Client: Which surface of the target does this nanobody cover?

Consultant: It covers several strands and neighboring loops of a DUF306 domain-containing protein from Steroidobacteraceae, where small hydrophobic residues lie beside arginines. The structures and binding effects described here, however plausible, are computed rather than measured.

Client: Here are the sequences, numbered sequentially rather than by an antibody scheme.

Target: MVTLLAMAACNSNEPRSPTSKGSDEVTFELAGTRWALVQLGDKPVTISEGGREAYIALNSTDGSVVGHAGCNRLSTNYKQSGAQLSFGDLVTTRMYCPDIPTETALLDAMKATAGWRIAGSQLELLNSQQAPVARFEARNL

Starting nanobody: QVQLVESGGGLVQVGGSLRLSCVVSGSIFRITFIGWYRQAPGKRREMVADIDFMGFTGYAGSVKGRFTISRDNAKKTSYLQMNNVKPEDTGVYYCRLFTKKEYWGQGTQVTVSS

In silico complex, binder last:
């Protein structure tokens, strides 16, 4: 009856049918995902009180990129060939806010981008030496 | 030629609700940002909310949780739902398209009365 809690606690896994495990896996694509900024270089990103989460999103239909850099909306385009990735000229709105240093660093990281990789829910942008310049977490809703 | 027409402004009581619309003519709507900005008397125009072509939204801290921006790509229309309005929400509300060029509507007045 209800005393199977000990058996469920032994494994704690919800009983999934074999067919549901494959359908439960979440994969994230470079395009079409909201990539929230979590790290620039070797430093985690801190958002000012009341500030906006910085993010980028790539559109595979037309190669455009939109996002928010902390203070401003940003816009550019991208080119991708396999693991290679580059962004075009960055255009931003012009609003004051305390997160300008984060915005500047993100724009610099995007300018330096030559590659990318995704591991689980994280995207890393890589420079021409394959060193991470920015890391993002998927926010797919 | 791209044109933006705002509507839905007017008088609203404190704590009330109002829905603004911005209808965009032309094919550019599907590939651009839509933003709502406001300007109170004697103040600079400020961002209120924006939404990108994938539906990702952003809000000014002063309106977060009270206002909701949306877009209907088929109707080439953006909506700003204003709930629980406050006196400081009074102003002229403008919609904006941001792309290679910048396009603004002429604005719609919102007046919050107590």
């Amino acid at each position: 009856m209800v005393t199977l809690l000990a058996m469920a606690a032994c494994n704690s896994n919800e009983p999934r049918s074999p067919t549901s495990k494959g359908s439960d896996e979440v994969t994230f694509e470079l395009a079409g995902t909201r990539w929230a900024l979590v790290q620039l270089g070797d430093k985690p990103v801190t958002i000012s009180e009341g500030g906006r989460e910085a993010y980028i999103a790539l559109n595979s239909t037309d190669g455009s990129v939109v996002g928010h850099a902390g203070c401003n909306r940003l816009s550019t385009n991208y080119k991708q060939s396999g693991a290679q990735l580059s962004f075009g000229d960055l255009v931003t709105t012009r609003m004051y806010c305390p997160d300008i240093p984060t915005e500047t660093a993100l724009l610099d990281a995007m300018k330096a981008t030559a590659g990318w990789r995704i591991a689980g829910s994280q995207l890393e942008l890589l420079n021409s030496q394959q060193a991470p310049v920015a890391r993002f977490e998927a926010r797919n809703l | 030629q791209v044109q933006l027409v705002e509507s839905g402004g007017g008088l609203v009581q404190v704590g009330g609700s109002l829905r603004l619309s911005c209808v965009v003519s032309g094919s550019i709507f599907r590939i651009t940002f839509i933003g709502w900005y406001r300007q109170a008397p004697g103040k600079r125009r400020e961002m209120v909310a924006d939404i990108d072509f994938m539906g990702f939204t952003g809000y000014a801290g002063s309106v977060k949780g009270r206002f909701t921006i949306s877009r209907d790509n088929a109707k080439k229309t953006s909506y700003l739902q204003m709930n629980n309005v406050k006196p400081e929400d009074t102003g002229v509300y403008y919609c904006r398209l941001f792309t290679k060029k910048e396009y603004w509507g002429q604005g719609t007045q919102v007046t919050v009365s107590s």

Each design mutates the template, the best nanobody so far. What do F33L and D50A do?

Consultant: In CDR1, Phe33 rests on target Val66, Arg73 and Leu74, while Asp50 in CDR2 forms salt bridges with target Arg52 and Arg73. The pair is predicted to be severely damaging. No reliable binding mode emerges, possibly because the bridges are lost, though either mutation could be responsible.

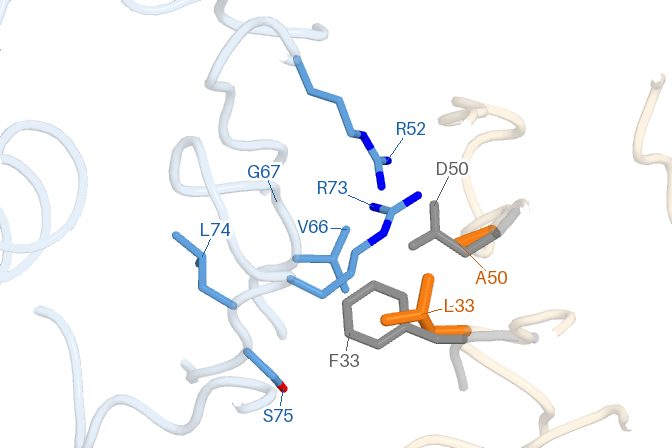
F33L and D50A are overlaid on the template pose near target Arg52, Val66 and Arg73, with old side chains gray, new ones orange and target residues blue. Throughout, dashed lines are the polar contacts of just the one model drawn; only those that persist from model to model count as bonds in the text.

Client: What about D52S with F56L?

Consultant: Both lie in CDR2. Asp52 hydrogen-bonds to target Tyr55, touches Val66 and pairs with Arg73; the binder's Phe56 covers target Thr33, Arg34, Tyr55 and Ala57. The calculation strongly disfavors this design and cannot place it confidently. Smaller side chains may sacrifice both polar anchoring and packing.

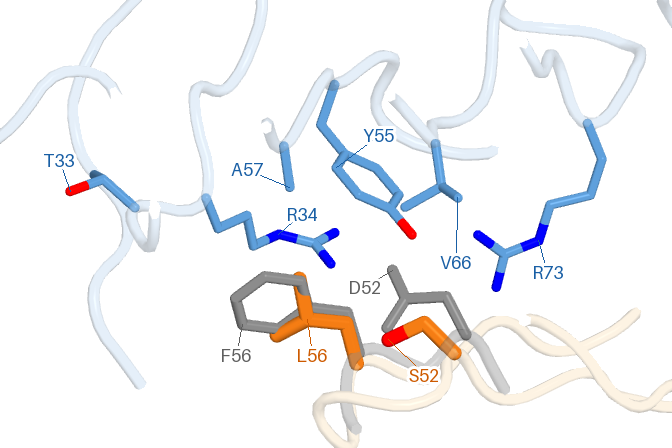
D52S and F56L are overlaid on the template pose near target Arg34, Tyr55 and Arg73.

Client: And F53L with T99S?

Consultant: Phe53 in CDR2 touches target Asn59 and Val66; Thr99 in CDR3 has no lasting contact. These mutations are expected to enhance affinity greatly, and both enter the template. Leu53 keeps the same partners and Ser99 gains none, but binder Phe33 now reaches target Thr93, and binder Met54 reaches target Ala57 and Leu58. The loops may settle more snugly, although neither mutation can be credited alone.

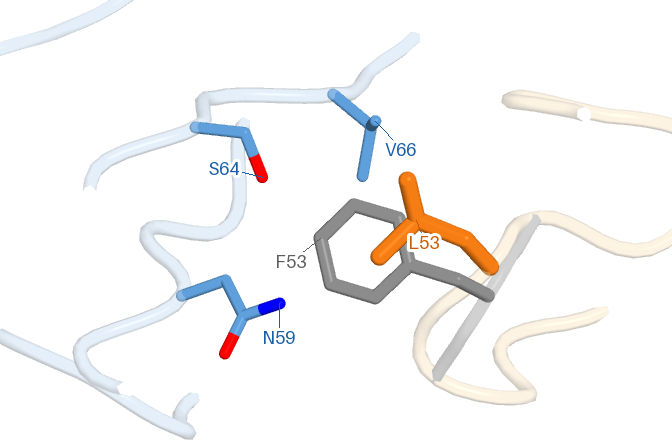
F53L is shown beside target Asn59, Ser64 and Val66.

Client: How do D52P and M54L fare?

Consultant: Asp52 contacts target Tyr55 and Val66, while Met54 in CDR2 spans target Gly32, Ala57, Leu58, Asn59 and Val66. Together they are expected to reduce affinity sharply. No convincing complex forms, perhaps because proline removes a hydrogen bond and constrains the loop.

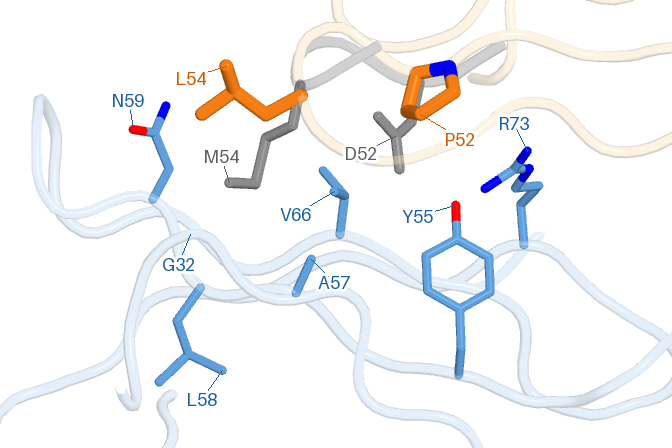
D52P and M54L are overlaid on the template pose near target Tyr55, Ala57 and Val66.

Client: What does D50I do?

Consultant: Asp50 bridges target Arg52 and Arg73. This mutation alone is predicted to be highly damaging, leaving no dependable pose. Isoleucine cannot pair with either arginine, which suggests that the carboxylate anchors the interface.

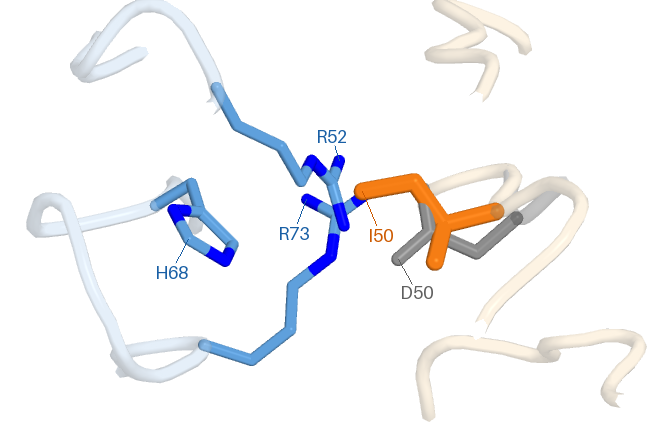
D50I is overlaid on the template pose near target Arg52, His68 and Arg73.

Client: And G58Y?

Consultant: Gly58 in CDR2 only grazes target Arg52. Tyrosine is favored by the calculation and joins the template. It lies against that arginine, plausibly because an aromatic face suits the flat, charged guanidinium group. Binder Phe33 trades target Thr93 for Gly67, and binder Phe56 loses target Tyr55.

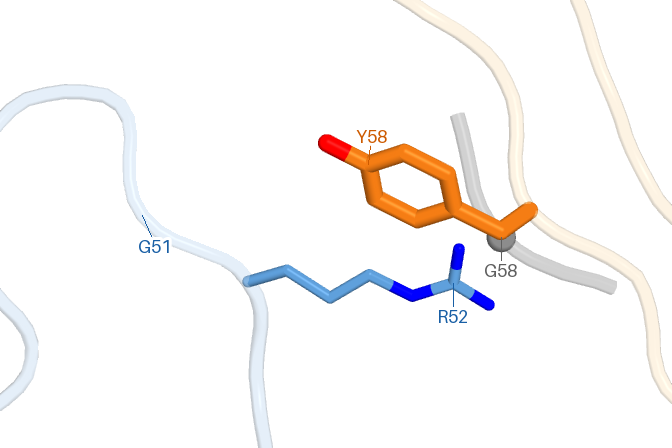
G58Y is shown beside target Gly51 and Arg52.

Client: What happens with F33H and Y58F?

Consultant: Phe33 touches target Val66, Gly67 and Arg73, and Tyr58 leans on target Arg52. The combination is expected to reduce affinity. Yet His33 keeps Val66 and Arg73 and hydrogen-bonds to the Gly67 backbone, Phe58 keeps its arginine, and binder Phe98 gains target Thr92. These contacts do not explain the decline.

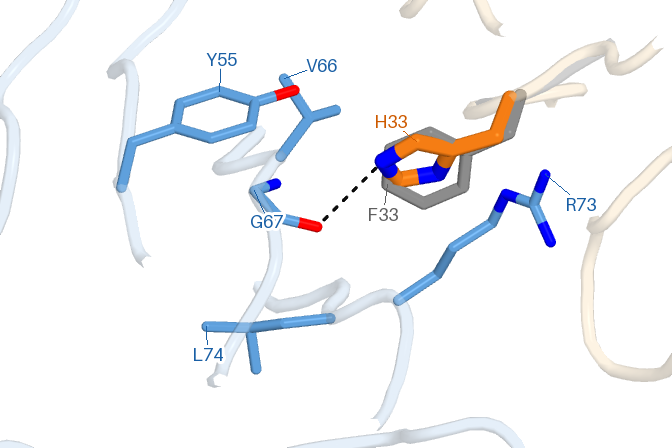
F33H is shown near target Val66, Gly67 and Arg73.

Client: What about M54L alone?

Consultant: Met54 reaches target Gly32, Ala57, Leu58, Asn59 and Val66. Leucine is predicted to be tolerated, without clear gain, so the template stays. It retains only Ala57 and Asn59, suggesting that the other contacts are dispensable and that proline was the main problem in the D52P pairing.

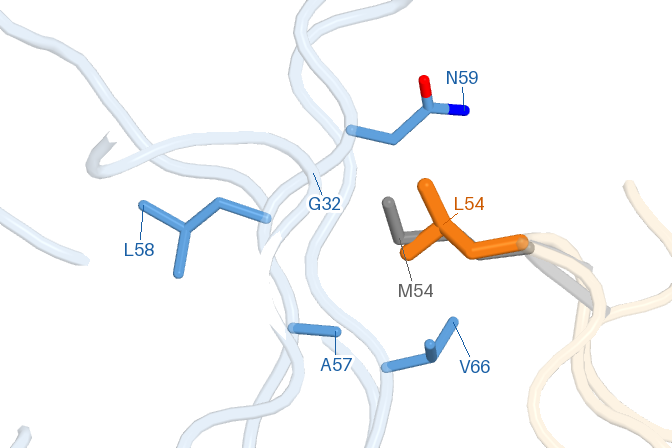
M54L is shown near target Gly32, Ala57 and Asn59.

Client: And M54L together with T32D?

Consultant: Met54 has those same partners, and Thr32 in CDR1 touches target Val66 and Ser75. This design is predicted to be advantageous and becomes the template. Leu54 again meets target Ala57 and Asn59, while Asp32 keeps Val66 and hydrogen-bonds to Ser75. Binder Arg30 exchanges its salt bridge with target Asp62 for a hydrogen bond to Ser75, and binder Phe98 gains target Arg73 and Thr92. Since M54L alone is neutral, T32D probably supplies the benefit, perhaps through these hydrogen bonds.

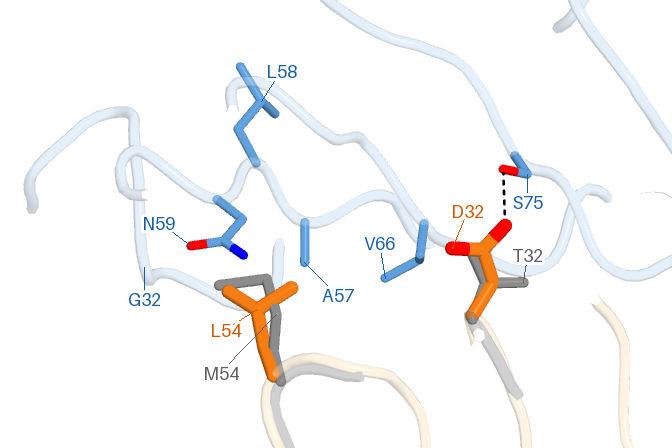
T32D and M54L are shown near target Ala57, Asn59, Val66 and Ser75.

Client: How about L54W with F98E?

Consultant: Leu54 sits on target Ala57 and Asn59; Phe98 in CDR3 covers target Arg73, Ser75, Val91, Thr92 and Thr93. The pair is heavily disfavored by the calculation, with no credible docking. Tryptophan may crowd its site, glutamate may forfeit the ring's broad packing, or both.

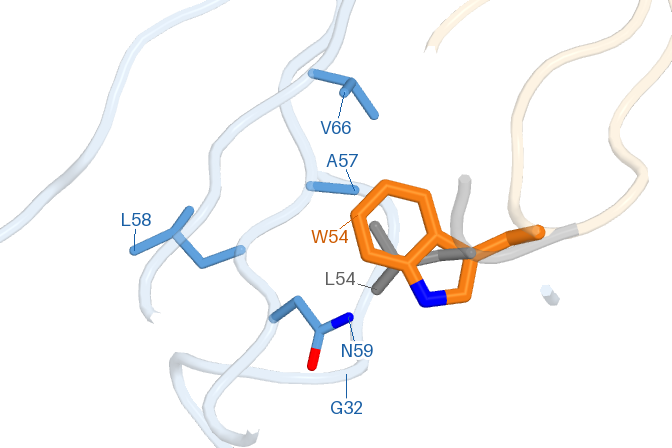
L54W is shown near target Ala57, Asn59 and Val66.

Client: What do F33D and F56V do?

Consultant: Phe33 meets target Val66, Gly67 and Arg73, and Phe56 meets target Thr33, Arg34 and Ala57. Replacing both is expected to reduce affinity greatly. The placement becomes uncertain, possibly through lost packing or the cost of burying another charge.

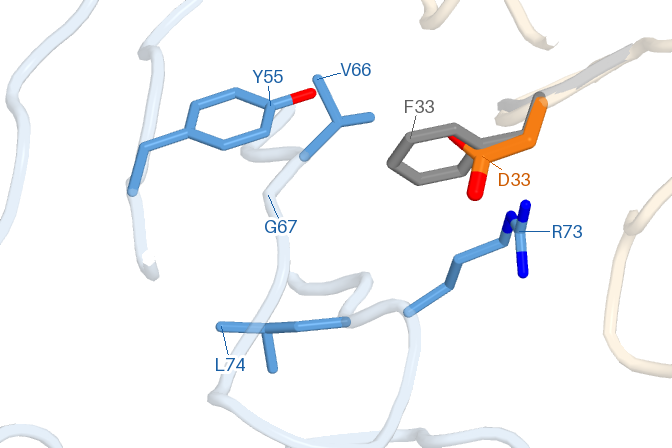
F33D is overlaid on the template pose near target Val66, Gly67 and Arg73.

Client: And D50A with Y58F?

Consultant: Asp50 pairs with target Arg52 and Arg73, and Tyr58 rests on the former. The calculation strongly disfavors this design and finds no trustworthy pose. The missing carboxylate is the likelier cause, since the earlier Y58F design still docks.

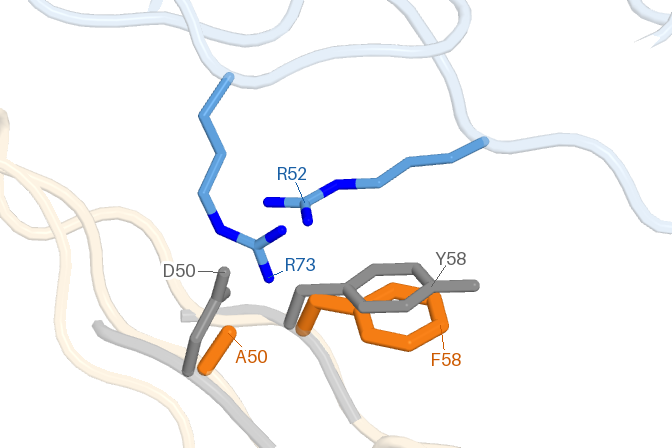
D50A and Y58F are overlaid on the template pose near target Arg52 and Arg73.

Client: What about D50Y with Y58Q?

Consultant: The same salt bridges and ring contact with the target arginines are involved. These mutations are predicted to be very damaging, and no firm arrangement results. Tyrosine at binder position 50 probably adds bulk where charge is needed.

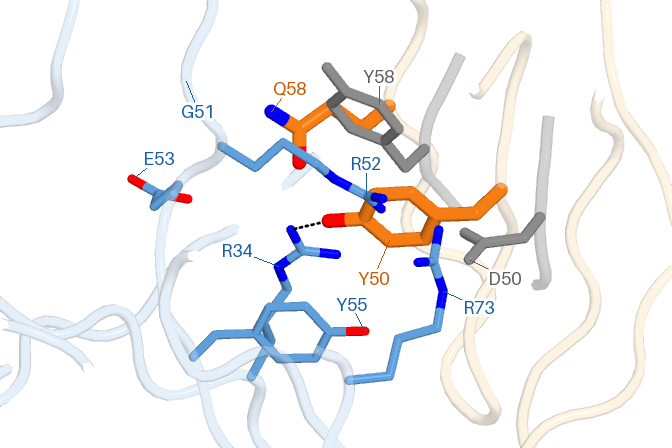
D50Y and Y58Q are shown near target Arg52, Tyr55 and Arg73.

Client: How do D32S and D50E fare?

Consultant: Asp32 touches target Val66 and hydrogen-bonds to Ser75, while Asp50 holds both target arginines. The design is expected to reduce affinity steeply, and its binding mode is unresolved. Glutamate preserves charge, so length may matter too, although D32S could contribute.

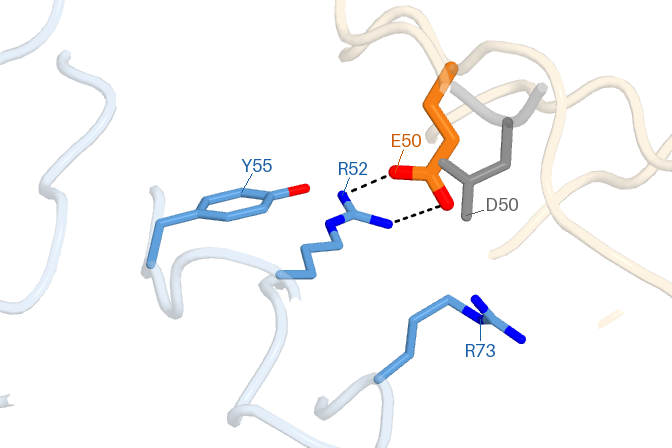
D50E is shown near target Arg52, Tyr55 and Arg73.

Client: What does F33S do?

Consultant: Phe33 lies against target Val66, Gly67 and Arg73. Serine is predicted to be tolerated, leaving the template unchanged. It touches only Arg73, while binder Phe98 gains target Leu74. The ring therefore seems dispensable.

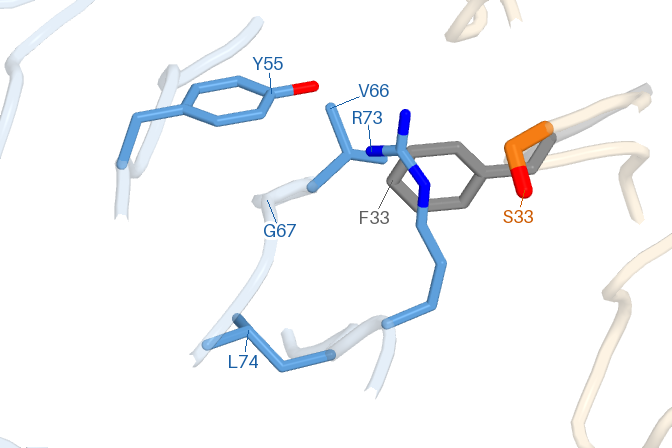
F33S is shown near target Val66, Arg73 and Leu74.

Client: And F33L?

Consultant: It replaces the same ring over target Val66, Gly67 and Arg73, and is disfavored by the calculation. Leucine also retains only Arg73, and binder Arg96 no longer sits near that like charge. Because serine is tolerated, lost packing alone cannot explain this; leucine's branched shape may fit poorly.

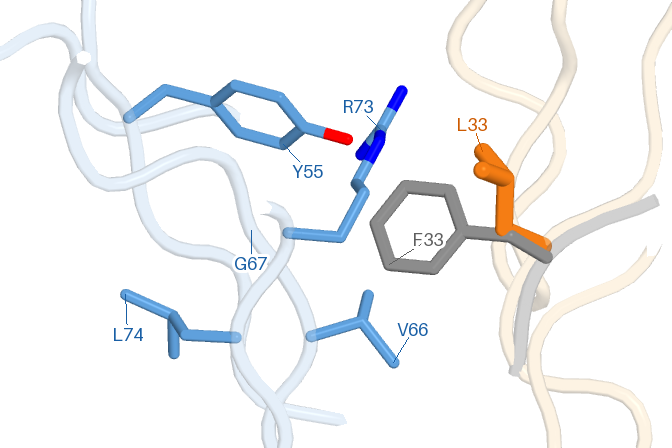
F33L is shown near target Val66, Gly67 and Arg73.

Client: What about Y58Q with R96D?

Consultant: Tyr58 rests on target Arg52, and Arg96 in CDR3 lies near the similarly charged target Arg73. Affinity is expected to stay about the same, so the template stands. The pose shifts: Gln58 hydrogen-bonds to Arg52, and Asp96 forms a salt bridge with Arg73. Binder Met47 gains target Arg52, and binder Leu53 regains target Asn59 and Val66. Better charge pairing may offset the lost ring, but neither effect is isolated.

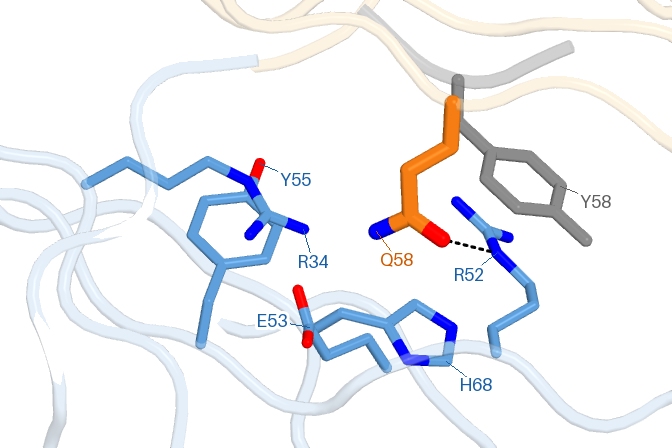
Y58Q is shown near target Arg34, Arg52 and Tyr55.

Client: Which design comes out best overall?

Consultant: The one carrying T32D, F53L, M54L, G58Y and T99S. It has a confidently modelled interface and is strongly favored by the calculation over the start.

Its sequence: QVQLVESGGGLVQVGGSLRLSCVVSGSIFRIDFIGWYRQAPGKRREMVADIDLLGFTYYAGSVKGRFTISRDNAKKTSYLQMNNVKPEDTGVYYCRLFSKKEYWGQGTQVTVSS

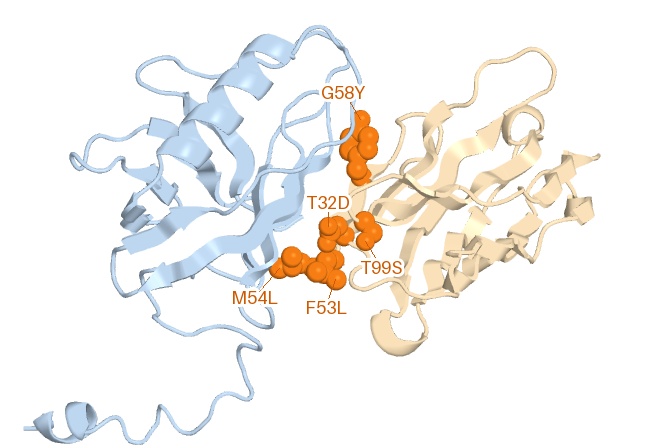
The whole final complex shows the target in pale blue, the binder in pale orange and the mutated side chains as orange spheres.

Client: So what does this target want from a binder?

Consultant: Most clearly, the predictions favor binder Asp50 bridging target Arg52 and Arg73. They also favor binder Tyr58 against target Arg52, probably binder Asp32 bonding to target Ser75, and the binder's Leu53 and Ser99 as a pair. Binder Asp52 supplies a hydrogen bond, and the rings of Phe56 and Phe98 supply broad packing; all seem worth keeping, though that evidence comes from double mutations.

Binder position 54 accepts methionine or leucine, while position 33 accepts phenylalanine or serine better than leucine. The predictions argue against replacing Asp50, possibly even with glutamate, and more tentatively against proline at 52, tryptophan at 54, smaller side chains at 56, or acids at 33 and 98.